Substitutions in a minibinder against a phosphatase-like domain

The target was the phosphatase-like domain of a beta-lactamase hydrolase-like protein. The site ran along its C-terminal helix, flanked by strands near the N-terminus and by loops rich in glycine and charged residues.

Target sequence: MDIRQVDDNYSVSGQIEPDDVRDIAAEGFRTIICNRPDGEGGPEQPEFSEIARVAEKAGLATYYIPVVGGQLTQEDVDAMAAALDEAEGPILGYCRSGARSTNIYGIVQQQKRG

Starting binder, 77 residues: DEEVEEEEKKKERKIREVLEDIINNIILMIIFGSNPSGSDSVLRRVYINMLYNLAAELARLRRLIEELRRIRRRRRQ

Predicted starting complex, target first:
């Protein structure tokens, strides 16, 4: 699991597994945001509900804000902005590689400045 | 034979996913980075992470292509 820090409150990674949640909690994260649609990677991809269930048992909040690759919408951006405003940090965003989780965060932060 | 064919199809699917992410990342980097906020450390760190993601995805694509070539050679035997 490669976690990369973007700023003081937000980090990204590629796909996580239910077994990773314990380590994520131990690292101090309080929220997980999933930006990967269920089913995208086939049967090897854990369902978001499975990760969310394990995360809730560990005391972490979760958000499901799937972003279809190449089709980032204003609705996605608005949902991400709302989640980022509500969520307790530090926050871990994930998708297949972390790229979408980085990109949507950047768009939200750019809109706040303009 | 069926196991190798399924392995090939799985690898091809992974390559498509990586290619789509690379293309989308490049498009967004062009849009986002064409006028980066030079004084804004958050936006600068986002852009640096986009570069990291691109480099990592390119390296992953190269490995997946080599693996697919190896699978296809085994099928021809």
């Amino acid at each position: 699991m490669d976690i990369r820090q973007v700023d003081d409150n937000y980090s990204v990674s590629g796909q996580i597994e239910p077994d990773d949640v314990r380590d994520i909690a131990a690292e101090g994260f309080r929220t997980i945001i999933c930006n990967r649609p269920d089913g995208e990677g086939g049967p090897e991809q854990p369902e978001f509900s499975e990760i969310a269930r394990v995360a809730e048992k560990a005391g972490l909040a979760t958000y499901y804000i799937p972003v279809v690759g190449g089709q980032l919408t204003q609705e996605d951006v608005d949902a991400m902005a709302a989640a980022l405003d509500e969520a307790e940090g530090p926050i871990l965003g994930y998708c297949r590689s972390g790229a979408r989780s980085t990109n949507i965060y950047g768009i939200v932060q750019q809109q706040k400045r303009g | 034979d069926e196991e190798v064919e399924e392995e090939e199809k799985k690898k091809e699917r992974k390559i498509r996913e990586v290619l789509e992410d690379i293309i989308n990342n490049i498009i967004l980097m062009i849009i986002f980075g064409s006028n980066p906020s030079g004084s804004d450390s958050v936006l600068r760190r986002v852009y640096i992470n986009m570069l990291y993601n691109l480099a990592a995805e390119l390296a992953r694509l190269r490995r997946l292509i080599e693996e697919l070539r190896r699978i296809r050679r085994r099928r021809r035997q």

The binder had two helices joined by a loop. Its Leu28, Phe32, Leu43, Val46 and Met50 covered the target helix from Asn103 to Arg113, while its Asp21 and Glu57 formed salt bridges with target Arg96. All structures and outcomes here were predicted rather than measured, and real binding may differ. Each variant was made from the best binder so far, called the template, and compared with it.

1. Val18Thr + Asn24Gly ranked better than the start and became the template. Binder position 18 only grazed target Arg96 with either side chain. Asn24 had rested against target Gly70, whereas glycine hardly reached it, and binder Asp21 gained a salt bridge to target Arg100. Removing bulk opposite the glycine loop may have let the first helix settle more favorably, though neither substitution was tested alone.

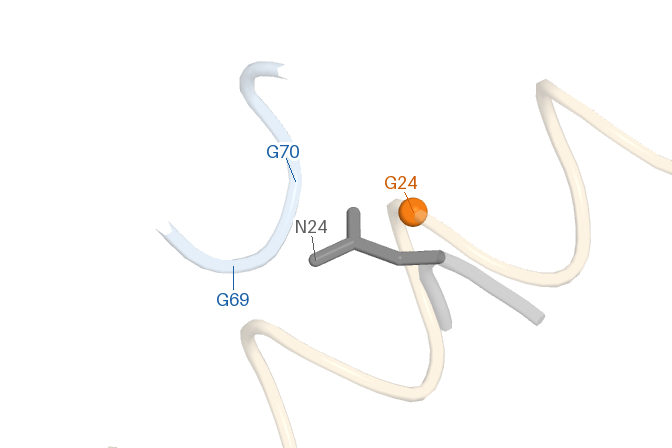
Asn24Gly near target Gly69 and Gly70, with the old side chain in gray, the new residue in orange and the target in blue. These views use one predicted model apiece and draw its polar contacts as dashes; the text follows the consensus of the predictions, so the two can differ.

2. Asn49Gln + Glu57Asp increased predicted affinity, and both were kept. In the binder's second helix, Gln49, longer by a methylene, turned a glancing contact with target Gln5 into a hydrogen bond to its backbone. The shorter Asp57 retained the salt bridge to target Arg96. Hydrogen bonds from binder positions 57 and 53 to target Ser97 and Thr102, respectively, were lost, apparently at a tolerable cost.

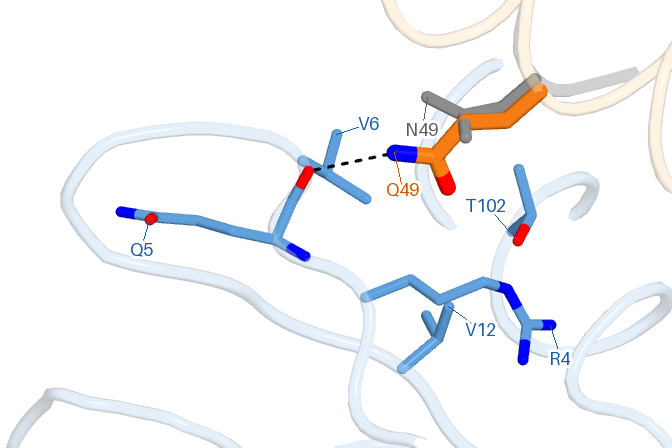
Asn49Gln with target Arg4, Gln5, Val6, Val12 and Thr102.

3. Leu43Phe + Arg45Ile + Met50Leu ranked far worse. The binder could no longer be placed reliably, leaving only the old contacts to interpret. Leu43 had lain against target Gln109, Gln110 and Arg113, Met50 had covered target Asn103, and Arg45 had hydrogen-bonded to the backbone of target Val6. A rigid ring may have fitted poorly, and an isoleucine side chain cannot donate a hydrogen bond.

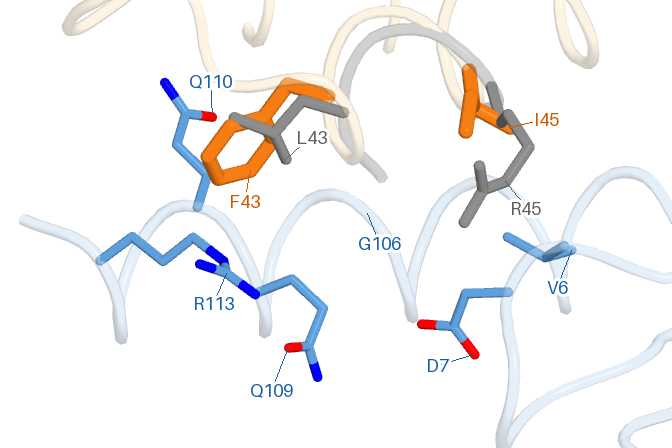
Leu43Phe + Arg45Ile with target Val6, Asp7, Gln109, Gln110 and Arg113.

4. With Phe32Ile + Ser41Ala + Val42Glu, computed binding went down. Binder Ile32 stayed on the target helix at Gly106 and Ile107, and position 41 had no lasting contact either way. Glu42 paired with target Arg113 but brought a negative charge beside target Asp7, where valine had rested. That repulsion, and the loss of binder Gln49's bond to target Gln5, may have outweighed the new salt bridge.

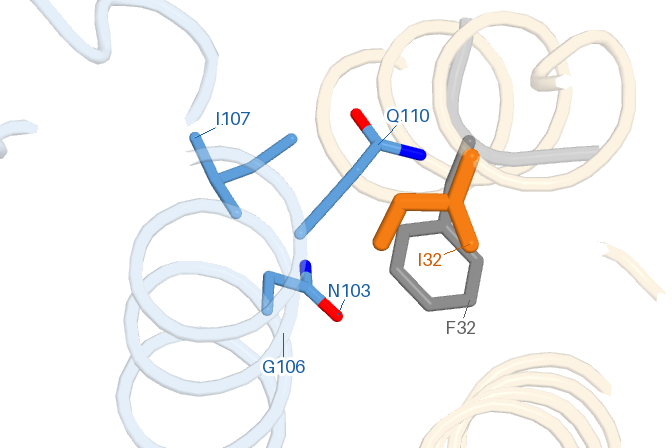
Phe32Ile with target Asn103, Gly106, Ile107 and Gln110.

5. Asp21Pro + Phe32Leu + Asp57Leu ranked far lower, and no dependable complex emerged. The variant removed both binder aspartates that had paired with target Arg96, along with the ring over target Gly106 and Gln110. Lost charge pairing was a likely cause, as was a proline within the first helix, where it cannot supply the usual backbone hydrogen bond.

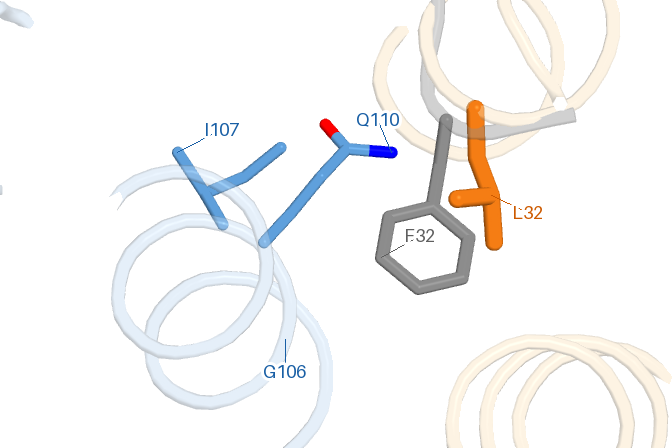
Phe32Leu laid onto the template's pose, with target Gly106, Ile107 and Gln110.

6. Lys10Ile + Arg13Lys was expected to hurt binding. Binder position 13 traded its contact with target Gly41 for a hydrogen bond to the backbone of target Glu40. Ile10, however, made no consistent contact where lysine had paired with target Glu44, and binder Gln49 again lost its bond to target Gln5. The new hydrogen bond evidently did not compensate.

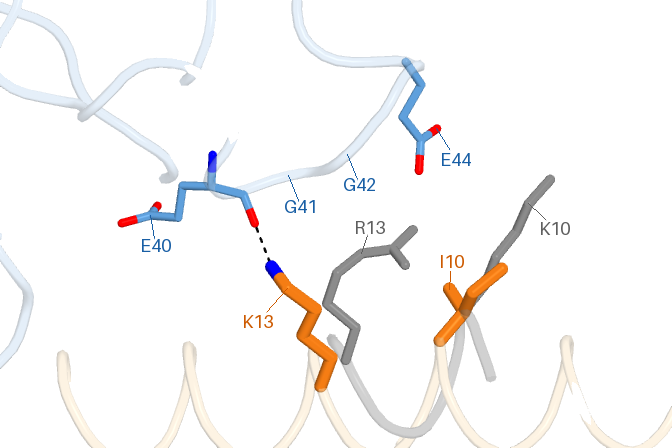
Arg13Lys + Lys10Ile with target Glu40, Gly41, Gly42 and Glu44.

7. For Asp21Lys + Leu43His + Val46Ile, predicted affinity decreased sharply, and the binder's position became uncertain. Asp21 had bridged target Arg96 and Arg100, which would be expected to repel lysine. Histidine also put a polar ring where leucine had met the target helix, and isoleucine added bulk opposite target Gly106. Their contributions could not be separated.

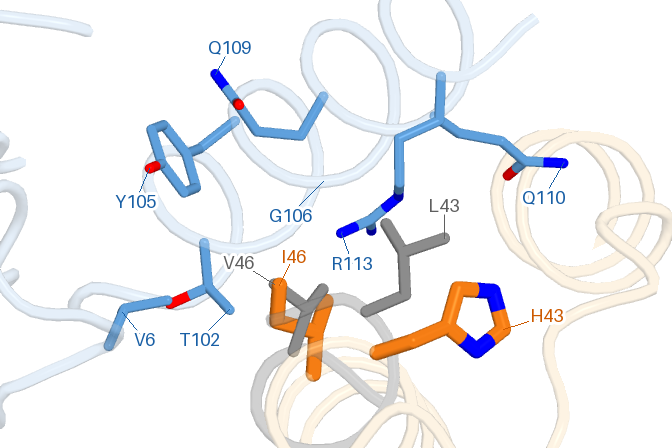
Val46Ile + Leu43His with target Val6, Tyr105, Gly106, Gln109, Gln110 and Arg113.

8. Phe32Tyr + Leu43Arg ranked much worse, without a trustworthy docking arrangement. Both original side chains had offered nonpolar surface to the target helix around Gln110. Tyrosine added a hydroxyl that may have been costly to bury, and arginine introduced a positive charge at a position facing target Arg113.

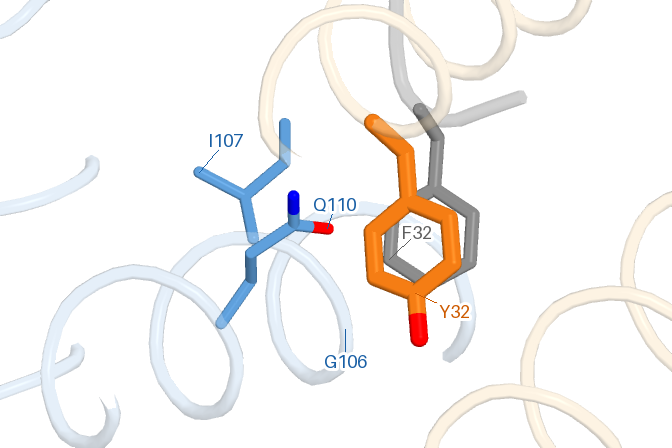
Phe32Tyr with target Gly106, Ile107 and Gln110.

9. Lys10Ala + Glu17Arg + Arg45Gln sent computed binding down steeply. Ala10 gave up the salt bridge to target Glu44. Arg17 merely brushed target Glu40, whereas glutamate had paired with target Arg36 and bonded to the backbone of target Gly41. Gln45 lost the hydrogen bond to target Val6, and binder Asp21 parted from target Arg100. The accumulated polar losses probably explained the drop.

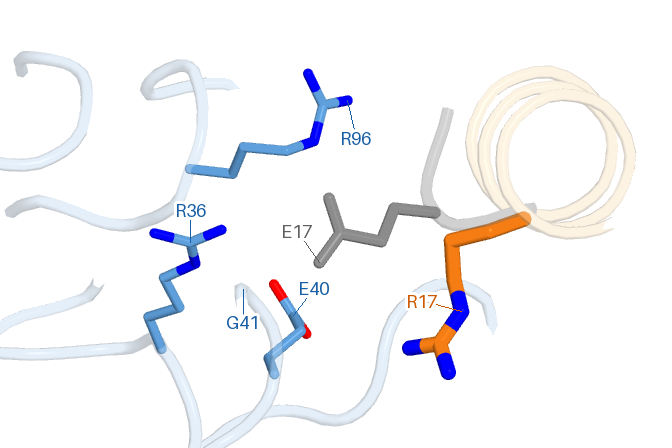
Glu17Arg with target Arg36, Glu40, Gly41 and Arg96.

10. Asn25Thr + Val46Ile left the ranking essentially unchanged and was not adopted. Binder Thr25 hydrogen-bonded to target Asn103, and Ile46 extended its reach from target Gly106 to Val6, Tyr105 and Gln109. Meanwhile, binder Asn35 and Leu43 lost their interactions with target Gln110, so gains and losses may have cancelled.

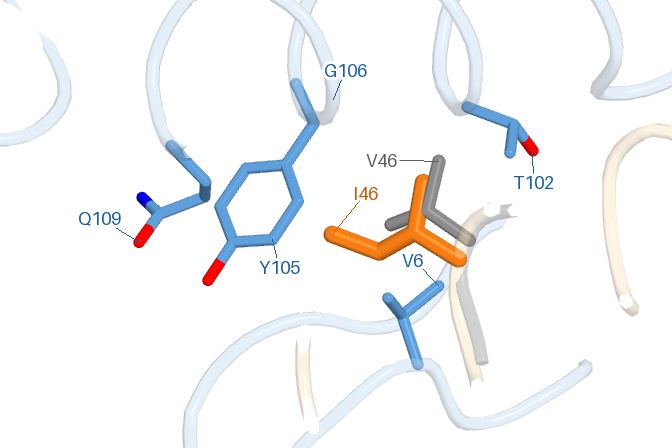
Val46Ile with target Val6, Thr102, Tyr105, Gly106 and Gln109.

11. Glu17Pro + Phe32Met ranked much lower and yielded no credible bound structure. Binder Glu17 had engaged target Arg36, Gly41 and Arg96, while Phe32 had covered target Gly106 and Gln110. Proline probably distorted the first helix, although replacing the flat ring with flexible methionine could also have mattered.

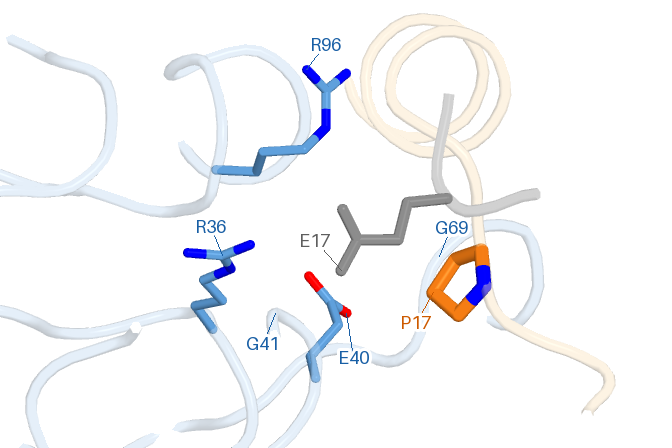
Glu17Pro laid onto the template's pose, with target Arg36, Glu40, Gly41 and Arg96.

12. Leu28Phe + Pro36Val decreased predicted affinity. Binder Phe28 stayed on target Asn103 but exchanged target Leu72 for Ile107. Position 36, in the binder's loop, had no stable contact before or after, yet nearby Phe32 and Asn35 lost their backbone hydrogen bonds to target Gln110. Either the larger ring or a loop loosened by removing proline could have shifted this end of the binder.

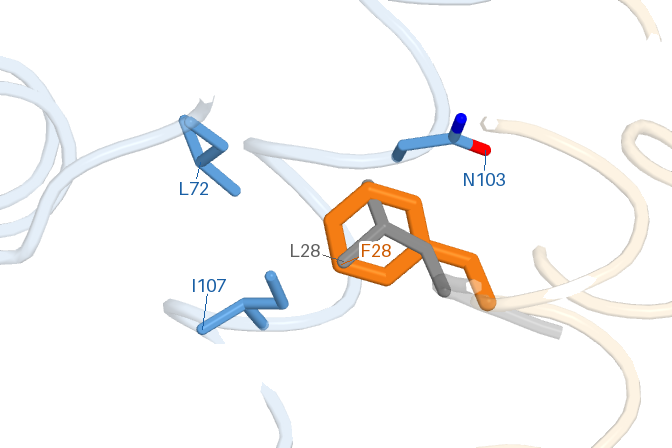
Leu28Phe with target Leu72, Asn103 and Ile107.

13. Glu17Val + Glu20Gly + Leu43Met ranked higher and became the new template. Binder Val17 lost the salt bridge to target Arg36 but lay against target Glu40 without the former charge repulsion. Where Glu20 had leaned on target Gly69, glycine made a backbone-to-backbone hydrogen bond with target Gly70. The unbranched Met43 preserved leucine's contacts and also reached target Gly106. Any of these could have contributed.

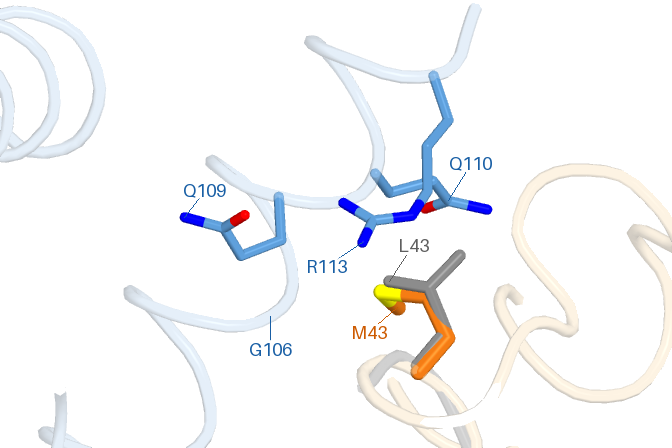
Leu43Met with target Gly106, Gln109, Gln110 and Arg113.

14. Leu28His + Arg45Leu + Asp57Lys was expected to hurt binding badly, and the complex was too uncertain to read. Lysine reversed the charge that had paired with target Arg96, a plausible major penalty. Histidine also replaced a nonpolar contact with target Asn103 and Ile107, and leucine replaced the arginine lying along target Val6.

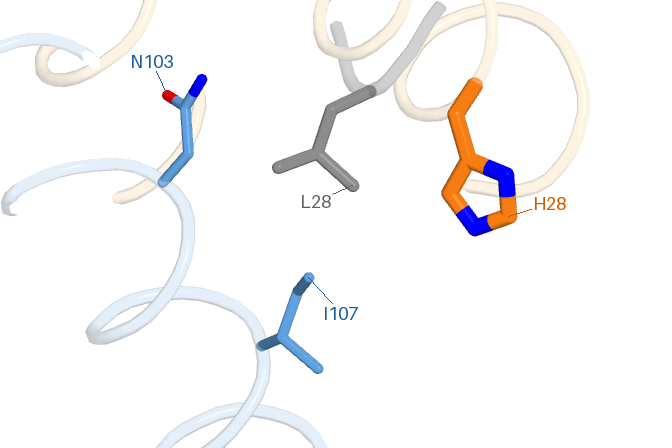
Leu28His laid onto the template's pose, with target Asn103 and Ile107.

15. With Asp21Thr + Gly24Ser + Phe32His, computed binding went far down, leaving no well-defined placement. Threonine could not reproduce the salt bridges to target Arg96 and Arg100. Serine restored a side chain near target Gly70, possibly crowding it, and histidine made the binder more polar opposite target Gly106 and Ile107.

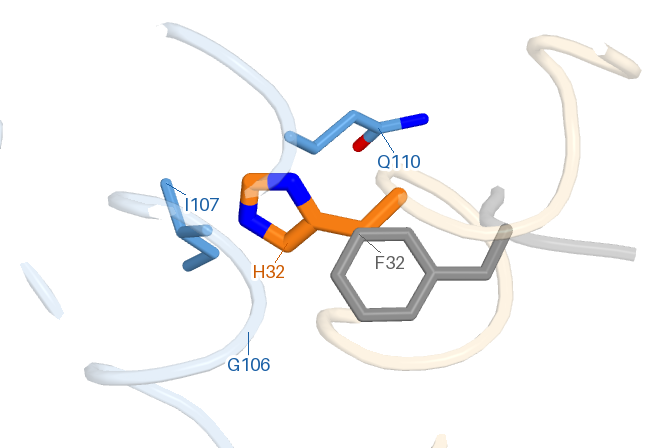
Phe32His laid onto the template's pose, with target Gly106, Ile107 and Gln110.

16. Thr18Glu + Asn35Phe + Met43His ranked far worse. Binder Glu18 gained a salt bridge to target Arg96, and Phe35 settled against target Gln110. But His43 only skimmed the helix that methionine had covered, binder Phe32 withdrew from target Ile107 and Gln110, and binder Gly20 lost its bond to target Gly70. The added charge pair seemingly could not offset the poorer fit.

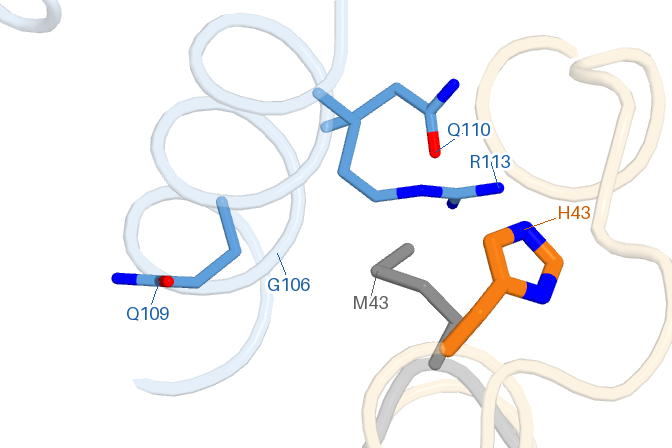
Met43His with target Gly106, Gln109, Gln110 and Arg113.

17. Val17Leu + Leu28Phe + Asp57Thr brought a large decrease in predicted affinity, with no reliable binding mode. Threonine removed a negative charge facing target Arg96. The other substitutions enlarged side chains already in contact, position 17 with target Glu40 and position 28 with target Asn103 and Ile107, so crowding may have compounded that loss.

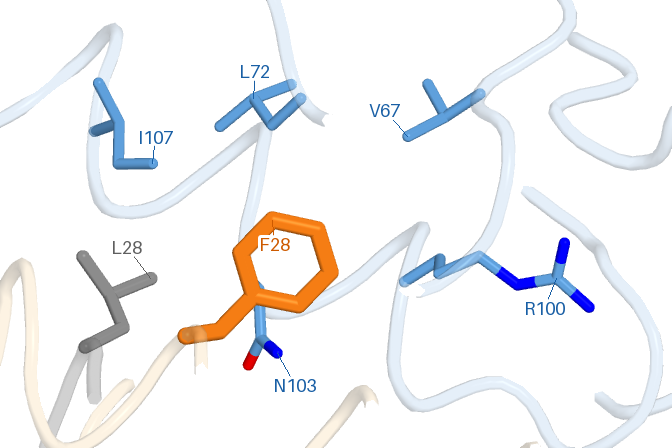
Leu28Phe with target Val67, Leu72, Arg100, Asn103 and Ile107.

18. Arg13Asn + Phe32Ile + Ser34Pro ranked better and was kept. Binder Asn13 hydrogen-bonded to the backbone of target Glu40, which arginine had only grazed. Ile32 remained over target Gly106 and Ile107 and recovered a backbone hydrogen bond with target Gln110. Pro34 made no persistent contact but may have stiffened the binder's loop, and binder Gln49 regained its bond to target Gln5. Since Phe32Ile also appeared in the lower-ranked variant 4, it could not be credited alone.

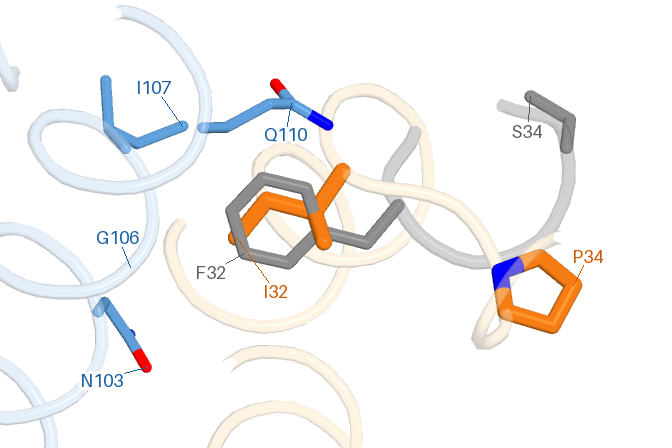
Phe32Ile + Ser34Pro with target Asn103, Gly106, Ile107 and Gln110.

Variant 18 was the best overall, ranking far better than the start with a confidently predicted interface. It carried Arg13Asn + Glu17Val + Val18Thr + Glu20Gly + Asn24Gly + Phe32Ile + Ser34Pro + Leu43Met + Asn49Gln + Glu57Asp.

Final binder: DEEVEEEEKKKENKIRVTLGDIIGNIILMIIIGPNPSGSDSVMRRVYIQMLYNLAADLARLRRLIEELRRIRRRRRQ

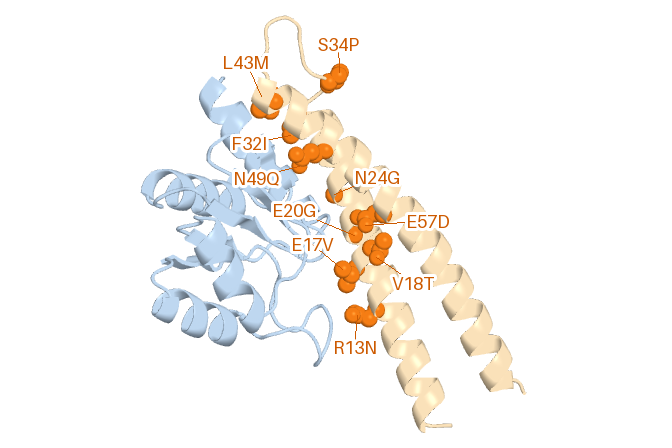
The final complex, with the target in pale blue, the binder in pale orange and side chains that differ from the start as orange spheres.

Because substitutions always came in groups, the preferences at single positions remain inferences. Over the target helix, the predictions favored a nonpolar, nonaromatic face made of binder Leu28, Ile32, Met43, Val46 and Met50, which suited the exposed surface at target Gly106 and the side chains around it. They also favored acids at binder positions 21 and 57 facing target Arg96, with Asp21 reaching target Arg100 too. Every variant that removed either acid ranked far lower. At the edges, the favored binder had glycines at 20 and 24 opposite target Gly70, a neutral valine at 17 beside target Glu40, and Asn13, Arg45 and Gln49 hydrogen-bonding to the target's backbone.

The predictions disfavored histidine, arginine or phenylalanine at binder position 43, rings at 28, replacement of Arg45, and an acid at 42 beside target Asp7. Proline accompanied an improvement in the connecting loop but large declines within the first helix. An added salt bridge or broader contact did not raise the ranking reliably when existing interactions were lost in exchange.